Interviewer: What surface does the binder cover on this target, a blue light sensor protein from Brevundimonas?

Designer: A helix, the edge of a neighbouring sheet and nearby loops. The minibinder lays its second helix across them, flanked by its first and third. All structures and binding effects here are computed, not measured in a laboratory.

Interviewer: The target sequence is: MGRLHRVLYASTATATTDSLLGVATILGESQRNNAQRDLTGALVAHRGQFIQVIEGPEEAIDGLLERLGRDPRHRDIRVLDRVQVERRSFEAWSMASAKVTPSVAPLLDRVVDGLGACPKETIEALRVAVT

The starting binder is: SEEEEAEEEMERELERALRRSRRDVREARRAGDPEAVWDAMINYIASMLNIYAKYGRLDDFDYEEMLDESVEELLSQ

Structure prediction before any mutation:
């Protein structure tokens, strides 16, 4: 049952200067927790939301989503896709940031606008952006 | 020494991340897009955390000091 899952999800980020410390603390905790649980992936901040792809053991993905749902520092968590995979698309990092480019921005805009994500295209764009 | 080489490489990675983030902030400010400025700052913080983790230095990351320096360096352009 130690099968790999991949989840694409979005959540609302805080937009104030006083919130940067809170956000940085959350990201640092995420980096440490993901490393401990064999979770890899990519993160991008886009238009006030965090958009993330996370891969790892099914049980670790379940635990991540439970912790996110109980964390008052995350709001409006939306799981956009979750699939079982045979191989990781993100191998080198416990968490990576992705640079938004003109080719990636429309895919991320769909996520933010709630227009039905294109998960495979979005994940591939994030994979390319972090390599 | 290997430790000195690693510190130099980490420093170079941090400098590259800063230059990229300055460019992103500058572009967002020209566009009058405060959400894009926020996005660029968050992506810079994430990059720094990834670099610190890569070099085994995540426990050395001082959130308040690094944020104060980052805000000053990114927004003072």
């Amino acid at each position: 049952m130690g099968r790999l899952h991949r989840v694409l999800y979005a959540s609302t980020a805080t937009a104030t200067t006083d919130s940067l410390l809170g956000v940085a603390t959350i990201l640092g905790e995420s980096q440490r927790n993901n490393a401990q649980r064999d979770l890899t992936g990519a993160l991008v901040a886009h238009r006030g939301q965090f958009i993330q792809v996370i891969e790892g053991p099914e049980e670790a993905i379940d635990g991540l989503l439970e912790r996110l749902g109980r964390d008052p520092r995350h709001r409006d968590i939306r799981v956009l896709d979750r699939v079982q995979v045979e191989r990781r698309s993100f191998e080198a990092w416990s968490m990576a940031s992705a640079k938004v480019t003109p080719s990636v921005a429309p895919l991320l805009d769909r996520v933010v606008d709630g227009l039905g994500a294109c998960p495979k295209e979005t994940i591939e764009a994030l994979r390319v952006a972090v390599t | 020494s290997e430790e000195e080489e690693a510190e130099e490489e980490m420093e170079r990675e941090l400098e590259r991340a800063l230059r990229r983030s300055r460019r992103d902030v500058r572009e967002a400010r020209r566009a009058g897009d405060p959400e894009a400025v926020w996005d660029a700052m968050i992506n810079y913080i994430a990059s720094m955390l990834n670099i610190y983790a890569k070099y085994g230095r995540l426990d050395d990351f001082d959130y308040e000091e690094m944020l104060d320096e980052s805000v000053e360096e990114l927004l003072s352009q």

The first step pairs W38Y with I42V. Binder Trp38 touches target Thr16, Ser19 and Leu20, while Ile42 meets Leu20, Val23, Ala45 and Phe50. Would you expect destabilisation?

Designer: No, predicted stability stays about the same. Tyr38 keeps Leu20 and hydrogen-bonds to the Asp18 backbone, while Val42 retains only Val23 and Ala45. Binder Asn43 loses its bond to Ala45. Gains may offset losses, and the working design remains the starting one.

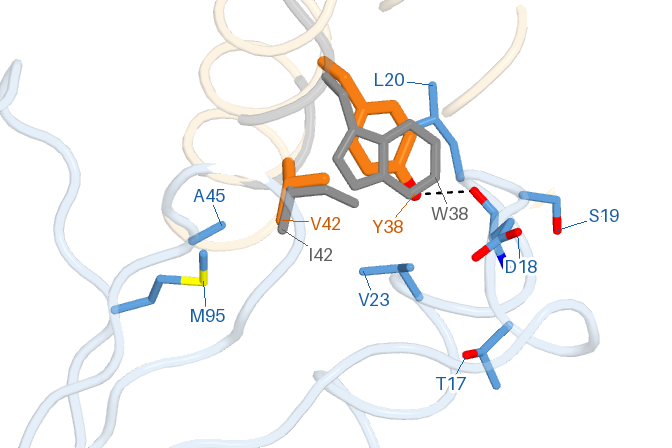
W38Y and I42V near target Asp18, Leu20, Val23 and Ala45, with old side chains gray, new ones orange and target residues blue. Dashes in these pictures mark polar contacts in a single prediction; only those that persist from model to model count as bonds in the text.

Interviewer: Binder Ser47 hydrogen-bonds to target Ser97. Is S47A favourable?

Designer: It is predicted to be neutral, and isn't kept. Alanine makes no lasting contact, though binder Leu49 and Asn50 now reach target Met95. The hydroxyl seems dispensable.

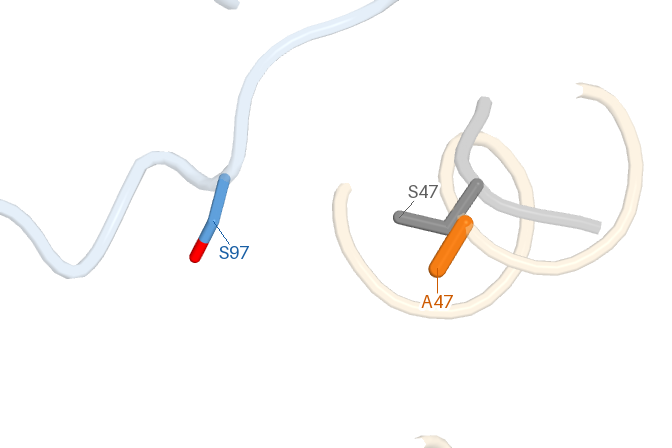
S47A beside target Ser97.

Interviewer: What does W38L do to binding, replacing the ring that meets target Thr16, Ser19 and Leu20?

Designer: Modelled binding holds steady, so Trp38 stays. Leucine only grazes Leu20, and binder Asn43 picks up target Ala98. A large ring appears optional here.

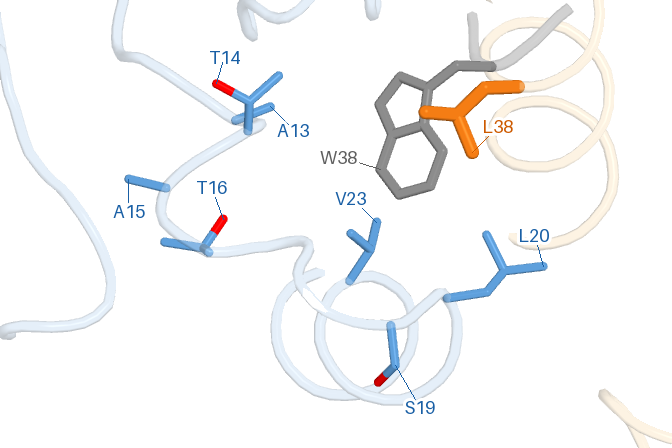
W38L near target Thr16, Ser19 and Leu20.

Interviewer: Binder Ala53 rests against target Gln31. Would A53S destabilise the complex?

Designer: No, stability likely stays the same. Serine keeps that contact without adding a hydrogen bond, and is dropped.

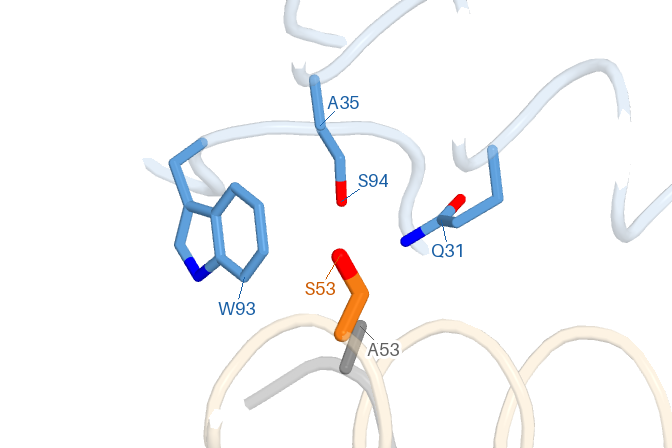
A53S near target Gln31 and Trp93.

Interviewer: Binder Arg20 touches target Lys99, and Leu49 lies against Leu27 and Gly28. Are R20L and L49W favourable together?

Designer: No, the prediction is unfavourable. The binder has no reliable placement, so new contacts can't be read. Tryptophan may crowd the target helix, but the pairing leaves the cause open.

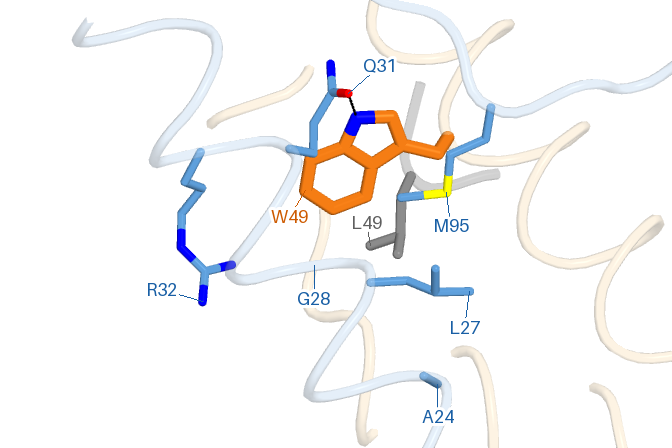
L49W near target Leu27, Gly28 and Gln31.

Interviewer: What does L49Y do alone, at that same contact with Leu27 and Gly28?

Designer: It weakens predicted binding, and the placement is again uncertain. Target Gly28 has no side chain, which lets the helices approach closely and probably leaves little room for a rigid ring. Leu49 stays.

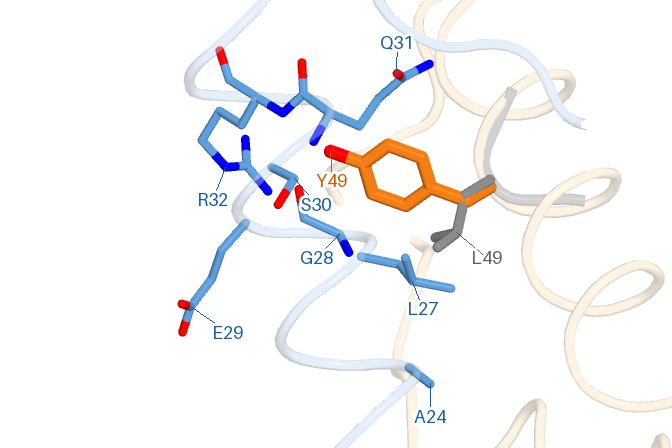
L49Y laid onto the earlier design's pose, near target Leu27, Gly28 and Gln31.

Interviewer: Binder Asn50 hydrogen-bonds to target Gln31 and the Met95 backbone. Would you expect N50A to destabilise the complex?

Designer: No, the complex is likely stabilised by a large margin, and N50A enters the working design. Ala50 sits against target Trp93. Binder Asp39 gains a hydrogen bond to the Gly48 backbone, and Asn43 touches Ala45 and bonds through its backbone to Ser97, although Ala53 leaves Gln31. A small side chain may let the whole helix settle better, without the cost of stripping water from an amide.

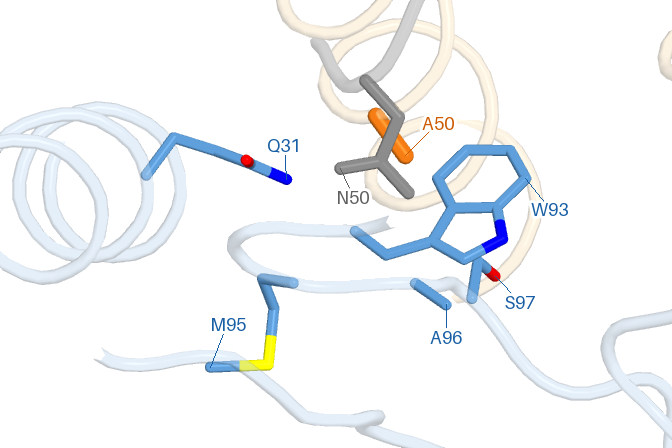
N50A among target Gln31, Trp93, Met95 and Ser97.

Interviewer: Is R20Y with I51V favourable? Binder Arg20 meets target Lys99, and Ile51 just brushes Trp93.

Designer: Neither favourable nor harmful in the prediction, so neither is kept. Both replacements make much the same contacts, and Ala53 regains Gln31.

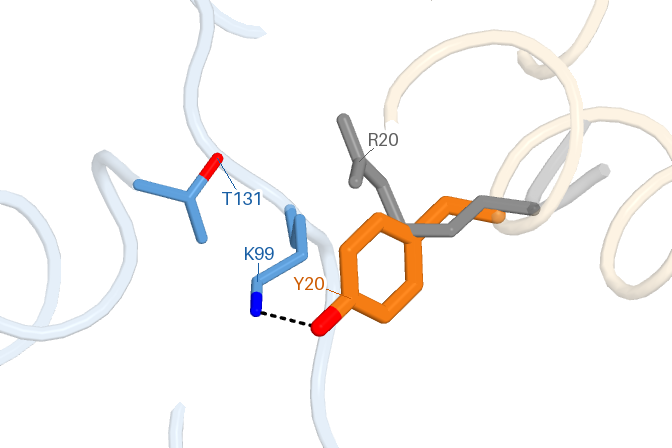
R20Y near target Lys99 and Thr131.

Interviewer: What do R20S and L67V do? Binder Arg20 is still against target Lys99, and Leu67 covers Leu20, Leu21 and Ala24.

Designer: They strengthen predicted binding, and both join the working design. Ser20 hydrogen-bonds to Lys99, and binder Asp24 forms a salt bridge with it. Val67 keeps Leu20 and Leu21 but loses Ala24. Giving the lysine polar partners plausibly helps. Removing arginine's charge seems insufficient, since the tyrosine variant did that too, but neither edit can be credited alone.

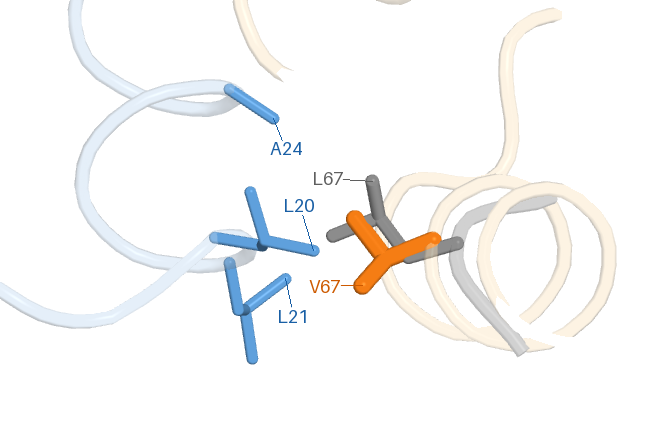
L67V beside target Leu20, Leu21 and Ala24.

Interviewer: Phe61, in a binder loop, has no stable target contact. Would F61L destabilise the complex?

Designer: No, computed stability is about level, and Phe61 stays. Leucine doesn't engage the target either. Contacts shift elsewhere, with binder Tyr63 bonding to target Arg32 and Leu49 trading Gly28 for Ala24, to no apparent net effect.

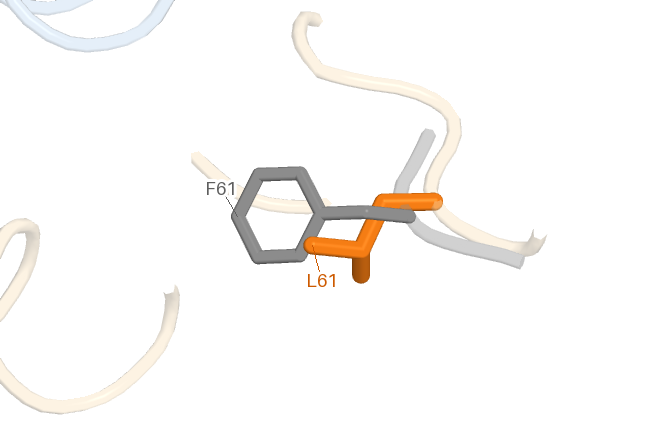
F61L, with no target residue close enough to draw.

Interviewer: Binder Pro34, early in the second helix, also lacks a steady contact. Is P34A favourable?

Designer: It is expected to be neutral and isn't retained. Alanine likewise stays off the interface.

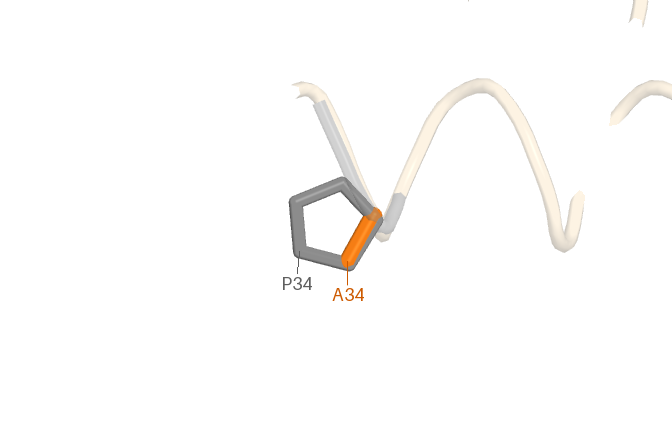
P34A, with no target residue close enough to draw.

Interviewer: In the binder's third helix, Tyr63 covers target Ala24, Thr25 and Gly28, and Glu64 touches Leu21. What do Y63L and E64F do?

Designer: They weaken modelled binding and are discarded. Leu63 meets Leu21, Ala24 and Thr25, and Phe64 meets Leu21, but both Leu63 and Leu49 lose Gly28. Tyrosine's flat ring may cover that shallow patch better, though either edit could be responsible.

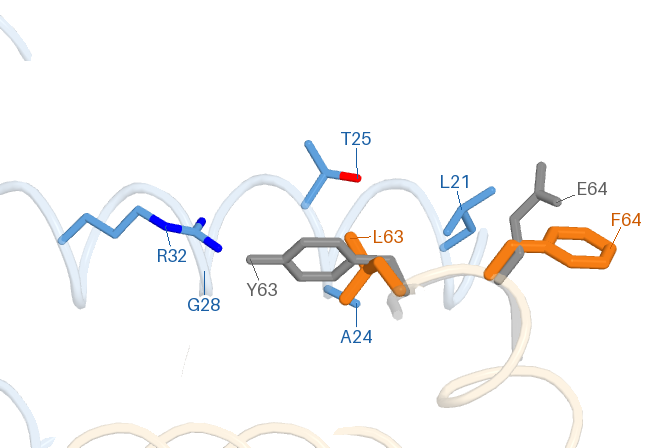
Y63L and E64F near target Leu21, Ala24, Thr25 and Gly28.

Interviewer: Binder Glu35 leans on target Arg47, and Glu64 on Leu21. Would E35Q with E64A destabilise the complex?

Designer: No, stability is likely unchanged, and neither carries forward. Gln35 still meets Arg47, while Ala64 hardly reaches Leu21, suggesting that contact contributes little.

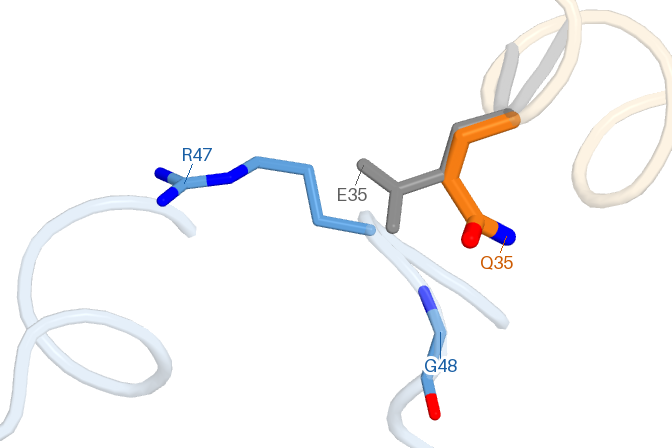
E35Q near target Arg47 and Gly48.

Interviewer: Is E35Q favourable by itself, beside Arg47?

Designer: The prediction is neutral again, so Glu35 stays. Glutamine keeps the contact, and binder Ala50 adds target Ala96. The negative charge appears unnecessary.

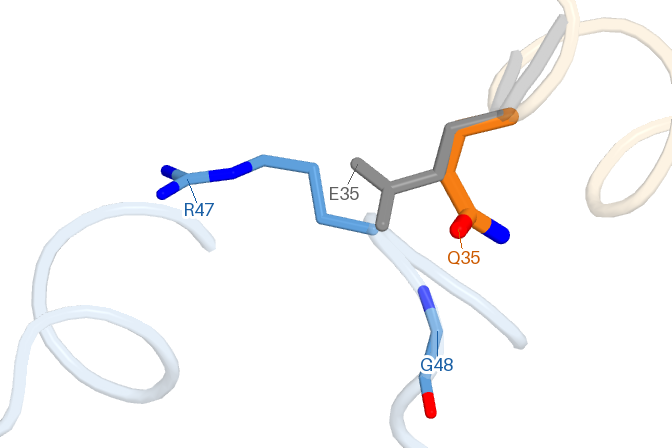
E35Q alone, beside target Arg47 and Gly48.

Interviewer: Binder Leu49 sits on target Leu27 and Gly28, and Asp59 forms a salt bridge with Arg32. What do L49H and D59Y do?

Designer: Predicted binding weakens, and both are dropped. His49 touches Ala24 and Leu27 and bonds to the Ala24 backbone, while Tyr59 merely rests against Arg32. Binder Tyr63 gains a bond to Arg32 but loses Gly28, and Val67 loses Leu21. The cost could come from a polar ring in a nonpolar site, the missing salt bridge, or both.

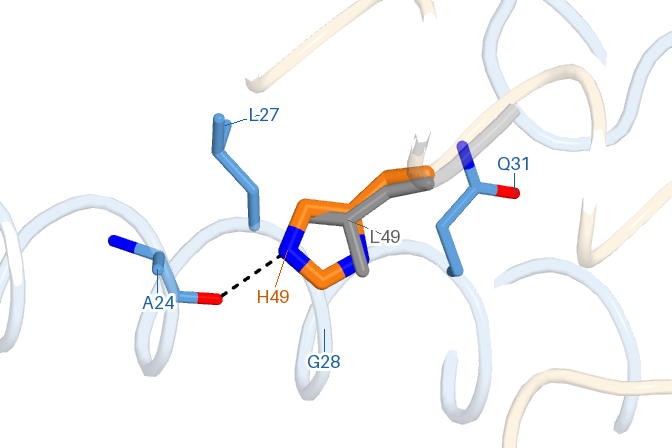
L49H near target Ala24, Leu27 and Gly28.

Interviewer: Ser21, in the binder's first helix, makes no persistent target contact. Would S21A destabilise the complex?

Designer: No, expected stability holds. Alanine makes no lasting contact either, and isn't kept.

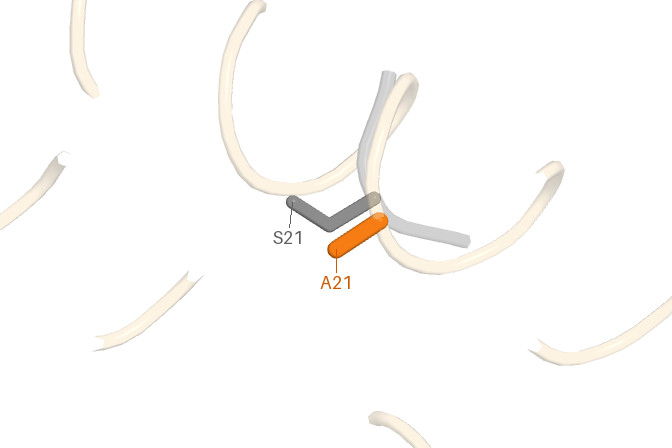
S21A, with no target residue close enough to draw.

Interviewer: Binder Ala50 touches target Trp93, and Glu64 touches Leu21. Are A50E and E64I favourable?

Designer: No, they are predicted to be unfavourable, and are set aside. Glu50 leaves Trp93 for Ala96 and a bond to the Ser97 backbone, while Ile64 stays on Leu21. As with asparagine, a hydrogen bond may not repay burying a larger polar group, although Ile64 could share the blame.

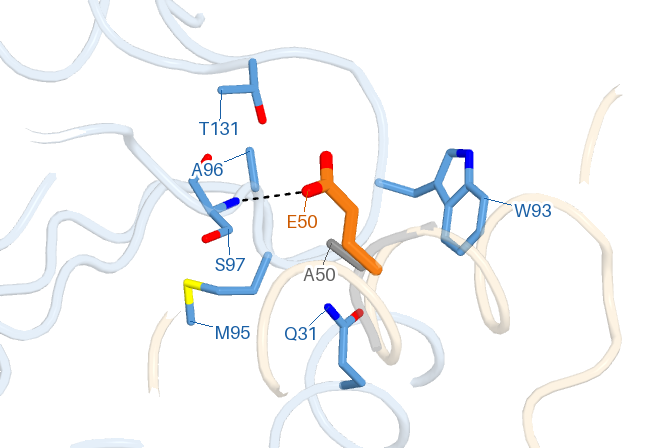
A50E among target Trp93, Ala96 and Ser97.

Interviewer: What does L49P do, replacing the binder leucine against target Leu27 and Gly28?

Designer: It greatly weakens computed binding, so Leu49 stays. Proline only skims Gln31, binder Met41 loses target Leu20, and Tyr63 loses Thr25. Proline lacks the backbone hydrogen a helix needs, so it probably distorts the main binding helix as well as vacating the site.

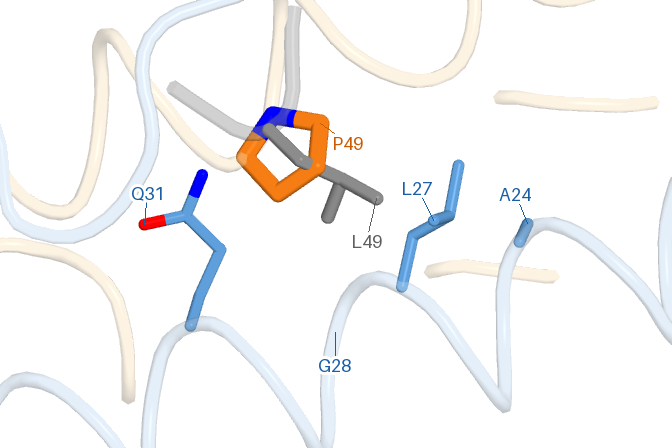
L49P near target Leu27, Gly28 and Gln31.

Interviewer: Binder Ile45 meets target Leu20 and Ala24, and Leu49 meets Leu27 and Gly28. Would I45V with L49M destabilise the complex?

Designer: Yes, it is likely destabilised, and neither is adopted. Both positions keep their partners, and Met49 adds Ala24. However, binder Ile42 loses Leu20, and Tyr63 loses Ala24 and Gly28. Even these mild edits may disturb the neighbours' fit, though their effects can't be separated.

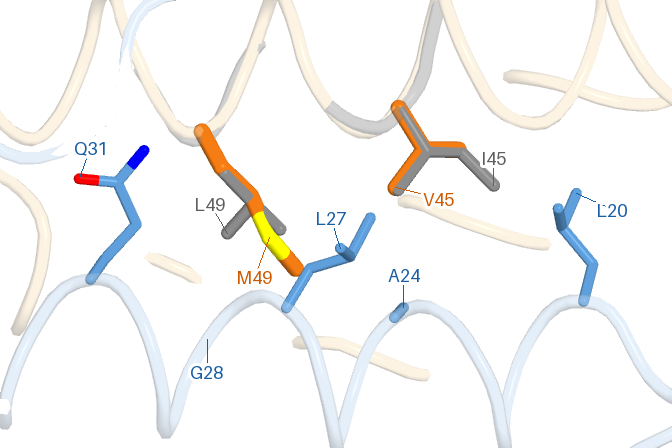
I45V and L49M near target Leu20, Ala24, Leu27 and Gly28.

Interviewer: Which design comes out best?

Designer: The one carrying N50A, R20S and L67V. It is predicted to bind far better than the start, with a confidently modelled interface.

Its sequence is: SEEEEAEEEMERELERALRSSRRDVREARRAGDPEAVWDAMINYIASMLAIYAKYGRLDDFDYEEMVDESVEELLSQ

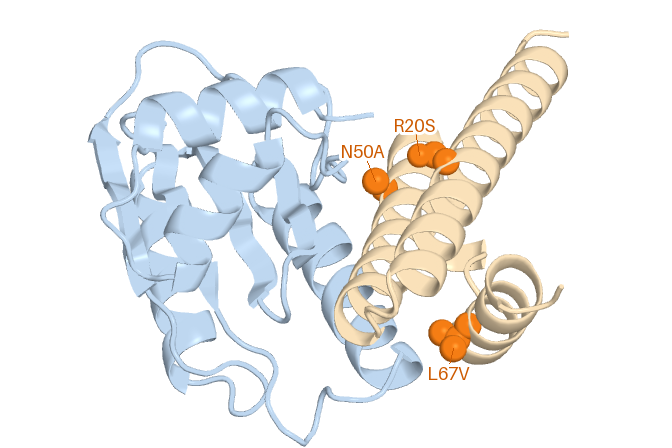
The final complex, with the target pale blue, the binder pale orange and side chains that differ from the start as orange spheres.

Interviewer: So what does this target want from a binder?

Designer: The predictions favour a close nonpolar fit along the target helix from Leu20 to Gly28, supplied by binder Met41, Ile42, Ile45, Leu49, Tyr63 and Val67. Leucine looks best at 49, since every variant replacing it fares worse. At 50 they favour a small alanine against target Trp93, the clearest single gain.

Around that core, binder Asp39 and Asn43 hydrogen-bond to the target backbone, Asp59 pairs with Arg32, and Ser20 and Asp24 meet Lys99, though their individual worth is unresolved. Binder positions 35, 38, 47 and 53 tolerate the edits tried.

The predictions argue against rings or proline at 49 and larger polar side chains at 50. Less certainly, they discourage giving up Tyr63 or the Asp59 salt bridge.